Ranking variants of a minibinder against a bacterial helix-turn-helix transcriptional regulator

The target is a bacterial helix-turn-helix transcriptional regulator, or one domain of it: MRKFIPAKKRVDVTPGESVRIIRELQGLTQTQLSEECGIPQTTISGIETGRVNLGVERAKTLATALHVHPAVLVFPGWQLESAA

The starting binder has 70 residues: SREIAELRSTIAYLKRMIVEVKRRKRANPKSKRSGKEKRAEDRRLTKILTFTQNIVALLEAMLAVEEANQ

Here is the predicted structure of the unmutated complex.
């Protein structure tokens, strides 16, 4: 019997994608989020597309502006991997 | 504490968004879009729903740990 293969690929939401999902669910444009948190709109765009790394400082800033616990932005993909 | 309050607030937000995403999924077949556009929107909404539900489960687990440490 072949051993169970962990299929962790279902967690294909990156931290940047979590920023985009939460921002869009709240009905905010990138420009509106930029105005609220002080991160330039082009940087938010880069974060959402994965071209700019989402570091701890920006994750905290974005989480505050989006009114969510930071785990939403930093854990979705990483938590599922680390929990293994 | 503030961590517990932030977790509770975030969970409440995401649960309301789950309700809204489910409402949009029910309304999508009745929209005036083409069949292709309806299927694409349904796939998009399903991805958002799955992601949001998974995050709620994670945050609820974190909340339980934080409450046990109180």
């Amino acid at each position: 019997m072949r051993k169970f293969i962990p299929a962790k690929k279902r967690v294909d939401v990156t931290p940047g994608e979590s920023v985009r999902i939460i921002r869009e669910l709240q009905g905010l444009t990138q420009t509106q989020l930029s105005e609220e948190c002080g991160i330039p709109q082009t940087t938010i765009s880069g974060i959402e597309t994965g071209r700019v790394n989402l570091g701890v400082e920006r994750a905290k800033t974005l989480a505050t502006a989006l009114h969510v616990h930071p785990a939403v932005l930093v854990f979705p993909g990483w938590q599922l991997e680390s929990a293994a | 504490s503030r961590e517990i309050a932030e977790l509770r607030s975030t969970i409440a937000y995401l649960k309301r968004m789950i309700v809204e995403v489910k409402r949009r999924k029910r309304a999508n077949p009745k929209s005036k879009r083409s069949g292709k556009e309806k299927r694409a929107e349904d796939r998009r909404l399903t991805k958002i729903l799955t992601f949001t539900q998974n995050i709620v489960a994670l945050l609820e687990a974190m909340l339980a740990v934080e409450e046990a440490n109180q």

All structures and binding outcomes described here are computed predictions, and none comes from an experiment.

Binder Phe51, on helix 2, rests against target Val13, Ser18, Ile21 and Pro76. What happens when F51L trades its ring for a smaller, branched side chain?

Result: The mutant scores below the starting design, which remains the reference, the best design so far. No reliable bound arrangement emerges, perhaps because leucine cannot fill the space the ring occupies.

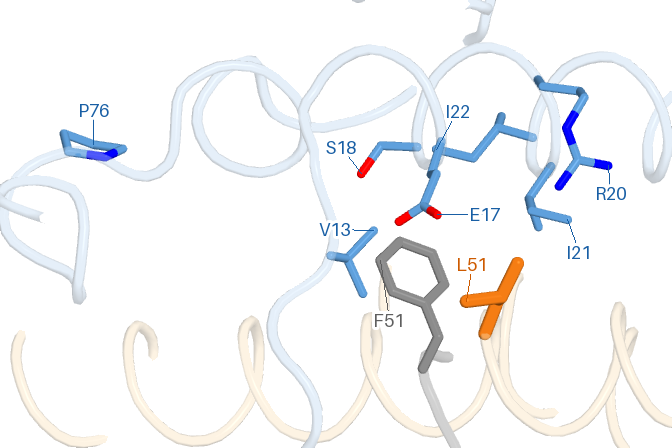
F51L near target Val13, Ser18, Ile21 and Pro76, with the old side chain in gray, the new one in orange and target residues in blue. Each close-up shows one of several predicted models, with close polar atoms joined by dashes; the text follows the consensus of the predictions, so the two can differ.

On binder helix 1, Glu6 only grazes target His69. How does the design fare with E6L, which makes this acidic position nonpolar?

Result: Predicted binding is much stronger, and E6L joins the reference. Leu6 lies against target His69, probably offering the histidine ring a better packing surface than glutamate does. Elsewhere, binder Thr50 gains contact with target Val11, and binder Leu58 with target Trp78.

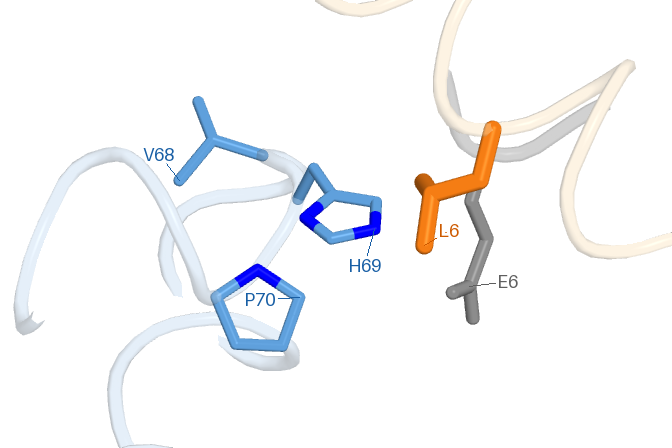
E6L beside target Val68, His69 and Pro70.

In the new reference, binder Phe51 meets target Val13, Ser18 and Ile21. What does F51M, with its flexible nonpolar chain, do here?

Result: Computed binding goes down sharply, so Phe51 stays. The mutant cannot be placed on the target with confidence, which suggests that this patch needs shape and bulk as well as hydrophobicity.

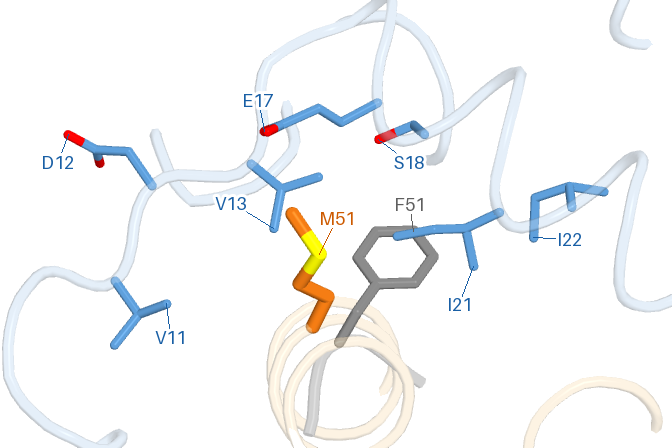
F51M among target Val13, Ser18 and Ile21.

Binder Leu7, on helix 1, leans on target His69. What follows when L7E puts a negative charge next to that histidine?

Result: Predicted affinity is far lower, and the reference keeps Leu7. Glu7 still touches target His69, so the contacts alone do not explain the drop. One possibility is the cost of partly shielding a carboxylate from water.

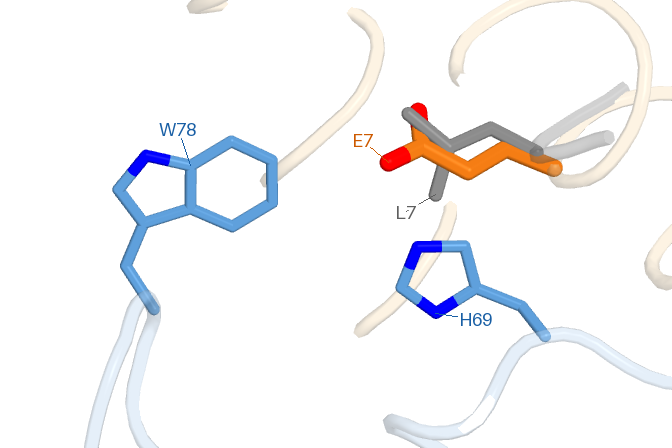
L7E with target His69 and Trp78.

Binder Leu58, on helix 2, sits against the aromatic target residues Phe75 and Trp78. How does L58F, adding a ring of its own, compare?

Result: It scores far below the reference and is dropped. Phe58 contacts target Gln79 in place of the aromatic residues. Binder Tyr13 picks up target Gln26, while binder Leu59 loses target His69. The larger side chain may be shifting how the binder sits.

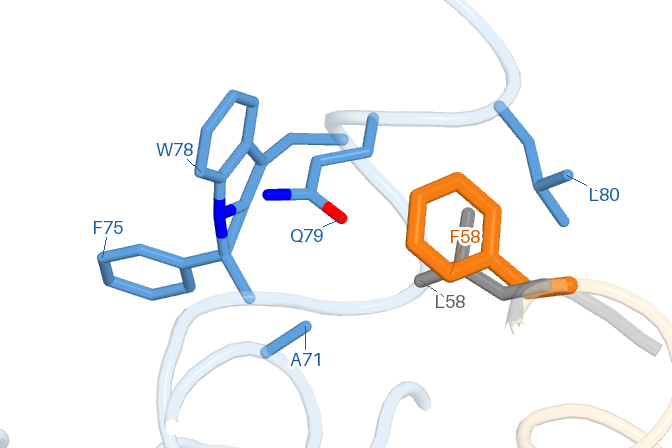
L58F near target Phe75, Trp78 and Gln79.

Binder Thr50, on helix 2, touches Lys9 and Val11 in a target loop. What is the effect of T50I, which keeps the branched shape but removes the hydroxyl?

Result: Computed binding goes up, and the reference now carries E6L and T50I. Ile50 contacts target Val11 and gains no new partner, so the likely benefit is a better nonpolar match with that valine.

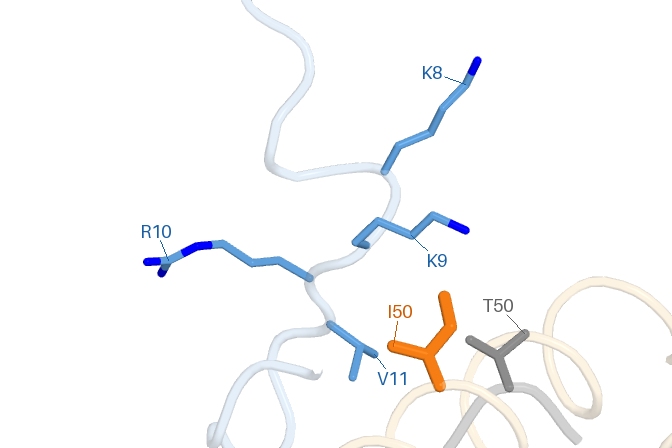
T50I alongside target Lys9, Arg10 and Val11.

Farther along helix 2, binder Met62 reaches target Ala71. Does it matter if M62I makes that side chain shorter and branched?

Result: The mutation is expected to hurt, so Met62 remains. Ile62 has no lasting contact with the target, although binder Ile50 gains one with target Lys9. Methionine's length seems to be what spans the gap to the small alanine.

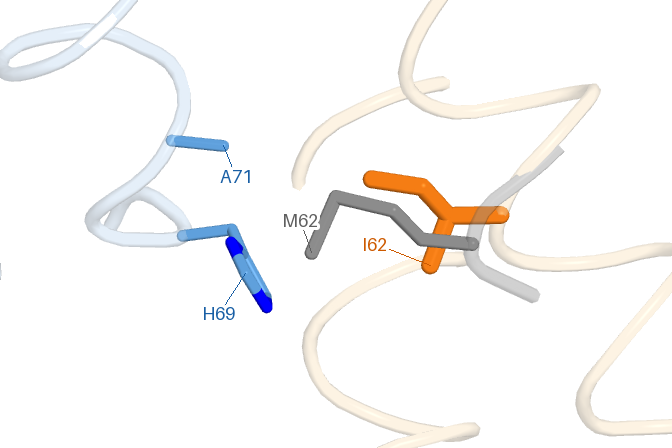
M62I with target His69 and Ala71.

Binder Leu58 still lies against target Phe75 and Trp78. What if L58I keeps its size and only moves the branch point?

Result: Predicted binding is weaker, and Leu58 is retained. Ile58 holds on to target Phe75 but loses Trp78, plausibly because branching nearer the backbone leaves less bulk at the tip.

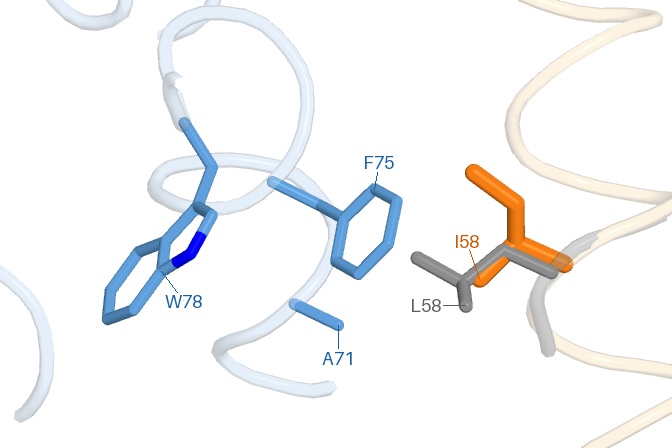
L58I beside target Ala71, Phe75 and Trp78.

With T50I in place, binder Leu7 continues to rest on target His69. How does L7E fare in this background?

Result: The mutant scores far below the reference and is set aside. Glu7 hardly reaches target His69, and binder Ile55 and Met62 lose target Pro76 and Ala71, respectively. Binder Leu6, Lys47 and Ile50 gain contacts with target Val68, Asp12 and Lys9, in that order, but these apparently cannot offset a charge where a nonpolar side chain fits.

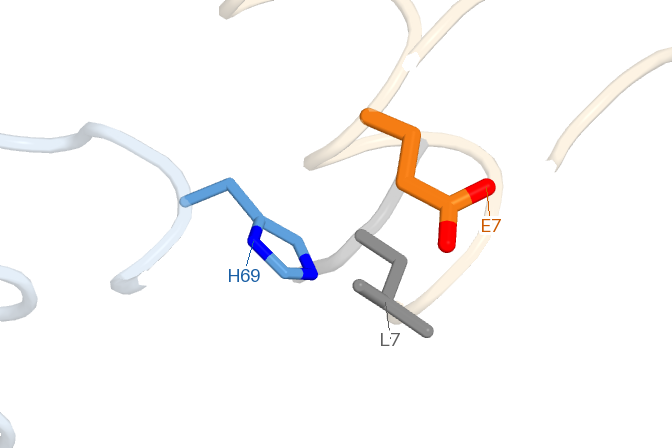
L7E next to target His69.

Binder Lys47, on helix 2, lies along target Val11 and Val13, hydrogen-bonds to the backbone of target Asp12 and forms a salt bridge with target Glu17. What comes of making it purely nonpolar with K47L?

Result: Computed binding goes down steeply, and Lys47 stays. Leu47 touches only target Val13, and binder Ile55 loses target Pro76. Lysine probably suits this spot because its carbon chain covers the valines while its charged tip makes polar bonds that leucine cannot.

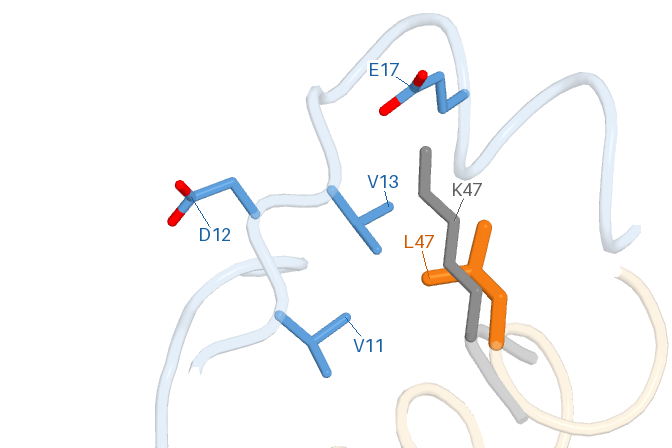
K47L among target Val11, Asp12, Val13 and Glu17.

Binder Leu6 sits against the ring of target His69. How does the design respond when L6F makes this position aromatic?

Result: Predicted affinity is much lower, so the reference keeps Leu6. Phe6 contacts target Val68 instead of His69, and binder Lys47 loses target Val11. Considered alongside the original glutamate, this suggests that close packing against the histidine is what counts here.

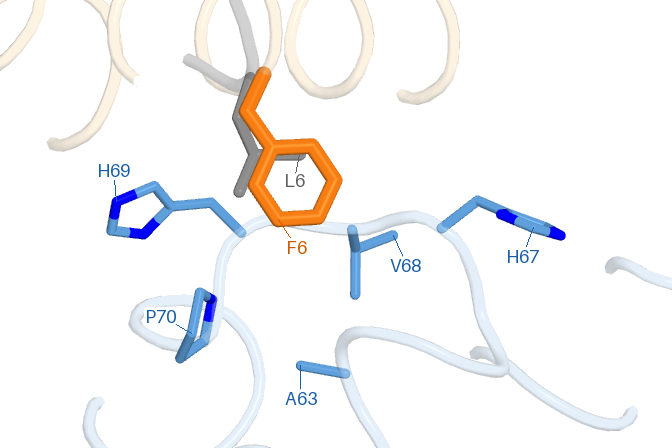
L6F near target His67, Val68 and His69.

Binder Leu58 has target Phe75 and Trp78 as its partners. What does L58F do now that the reference includes Ile50?

Result: Predicted binding is much weaker, and the mutation is left out. This time Phe58 touches target Ala71, Phe75 and Trp78, and binder Tyr13 gains target Gln26. However, binder Lys47, Leu59 and Met62 lose target Val13, His69 and Ala71, respectively. Making room for the ring appears to disturb packing elsewhere.

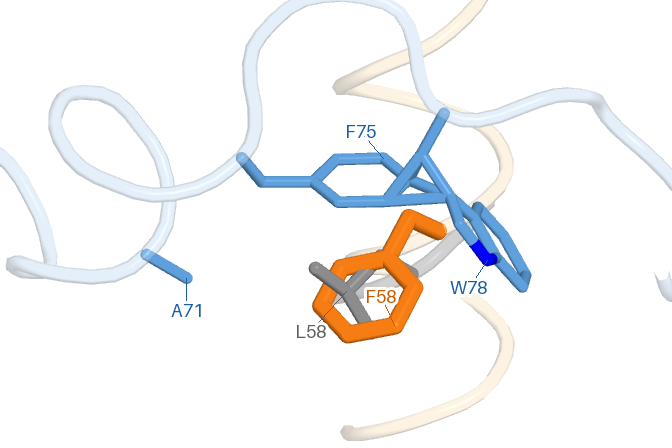
L58F with target Ala71, Phe75 and Trp78.

Binder Ile55, on helix 2, nestles against target Val72 and Pro76. What happens when I55F enlarges it?

Result: The mutant scores far below the reference and is not kept. The modelled complex is too uncertain to read contacts from. A broad, rigid ring may simply not fit against this helical stretch of the target.

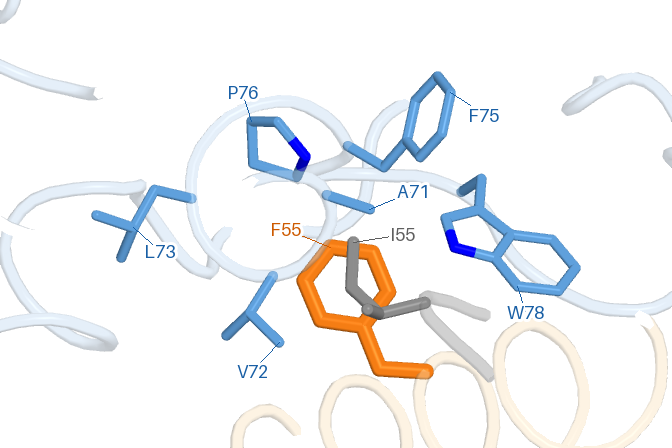
I55F near target Val72, Phe75 and Pro76.

I55K replaces the same binder isoleucine, against target Val72 and Pro76, with a long, positively charged side chain. Which way does the prediction move?

Result: Predicted affinity is higher, and I55K joins E6L and T50I in the reference. Lys55 keeps contact with target Val72 and hydrogen-bonds to the backbone of target Ala71 and Val72. Binder Phe51 loses target Pro76, and binder Leu58 loses target Trp78. The slender, flexible lysine probably fits where a ring cannot, and its bonds to carbonyl oxygens may outweigh the lost packing.

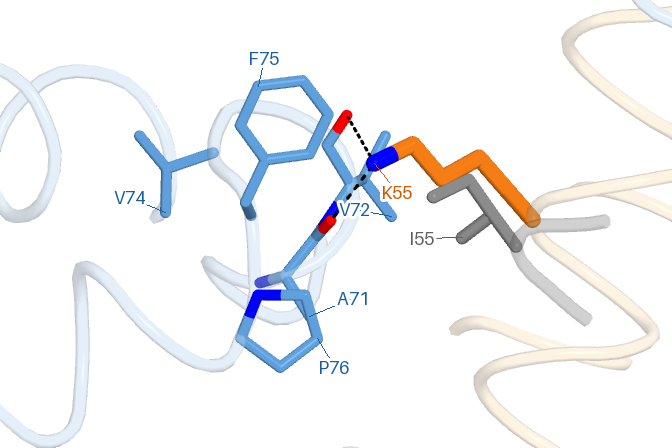
I55K beside target Ala71, Val72 and Pro76.

In this reference, binder Ile50 touches target Lys9 and Val11. What difference does the bulkier I50F make?

Result: Computed binding is about the same, so Ile50 stays. Phe50 contacts only target Val11, while binder Phe51 gains target Ile22. Nonpolar contact with the valine seems to matter more here than exact shape.

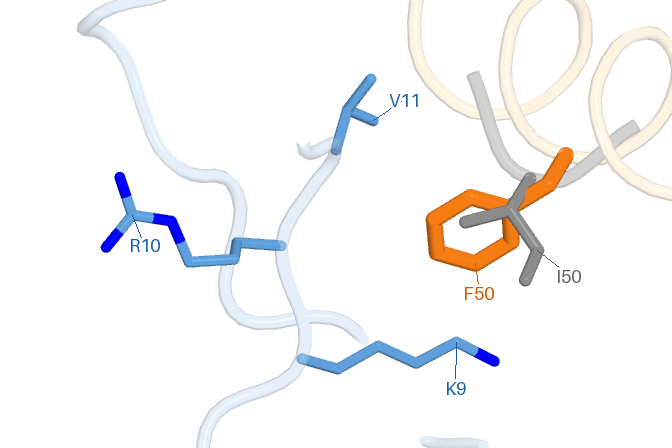
I50F alongside target Lys9, Arg10 and Val11.

Binder Phe51 still covers target Val13, Ser18 and Ile21. With Ile50 and Lys55 now nearby on the binder, how does F51M fare?

Result: The mutation is expected to hurt greatly, and Phe51 is retained. Once again no trustworthy bound structure emerges, suggesting that the changed neighbours cannot make up for the missing ring.

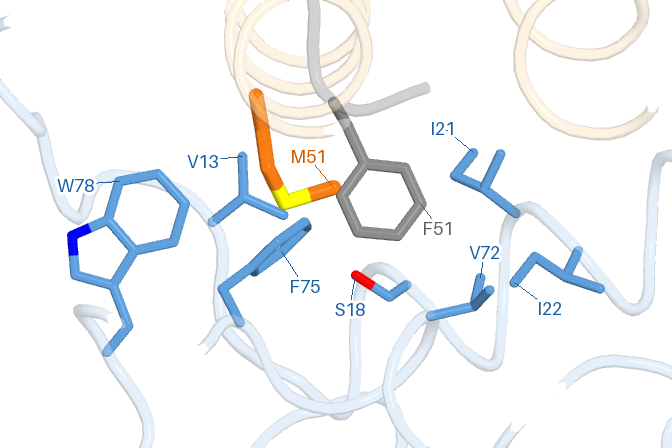
F51M among target Val13, Ser18, Ile21 and Ile22.

The best design of the series carries E6L, T50I and I55K, has a confidently predicted interface and scores far above the start: SREIALLRSTIAYLKRMIVEVKRRKRANPKSKRSGKEKRAEDRRLTKILIFTQNKVALLEAMLAVEEANQ

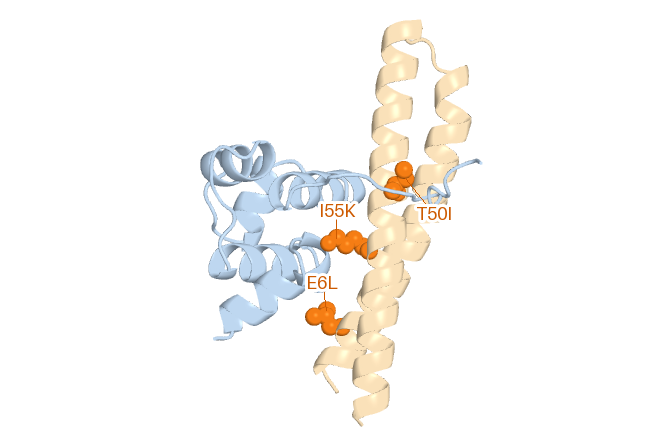
The final complex, with the target in pale blue, the binder in pale orange and the side chains from E6L, T50I and I55K as orange spheres.

On binder helix 1, the predictions favor leucines at positions 6 and 7, both against target His69. In the final model, binder Glu3 and Thr10 also hydrogen-bond to that histidine, the latter through its backbone, though neither position is varied here.

On binder helix 2, they favor phenylalanine at 51 over target Val13, Ser18 and Ile21, and a nonpolar residue at 50, either isoleucine or phenylalanine, against target Val11. Lysine is preferred where a side chain can both pack and reach a polar partner: at 47 for target Glu17, and at 55 for the backbone of target Ala71 and Val72. Methionine at 62 reaches target Ala71. Leucine is the best residue tried at 58, although it is not among the final model's contacts.

The binder changes to avoid, according to the predictions, are glutamate at 6 or 7, phenylalanine at 6, 55 or 58, isoleucine at 58 or 62, leucine at 47, and leucine or methionine in place of the ring at 51.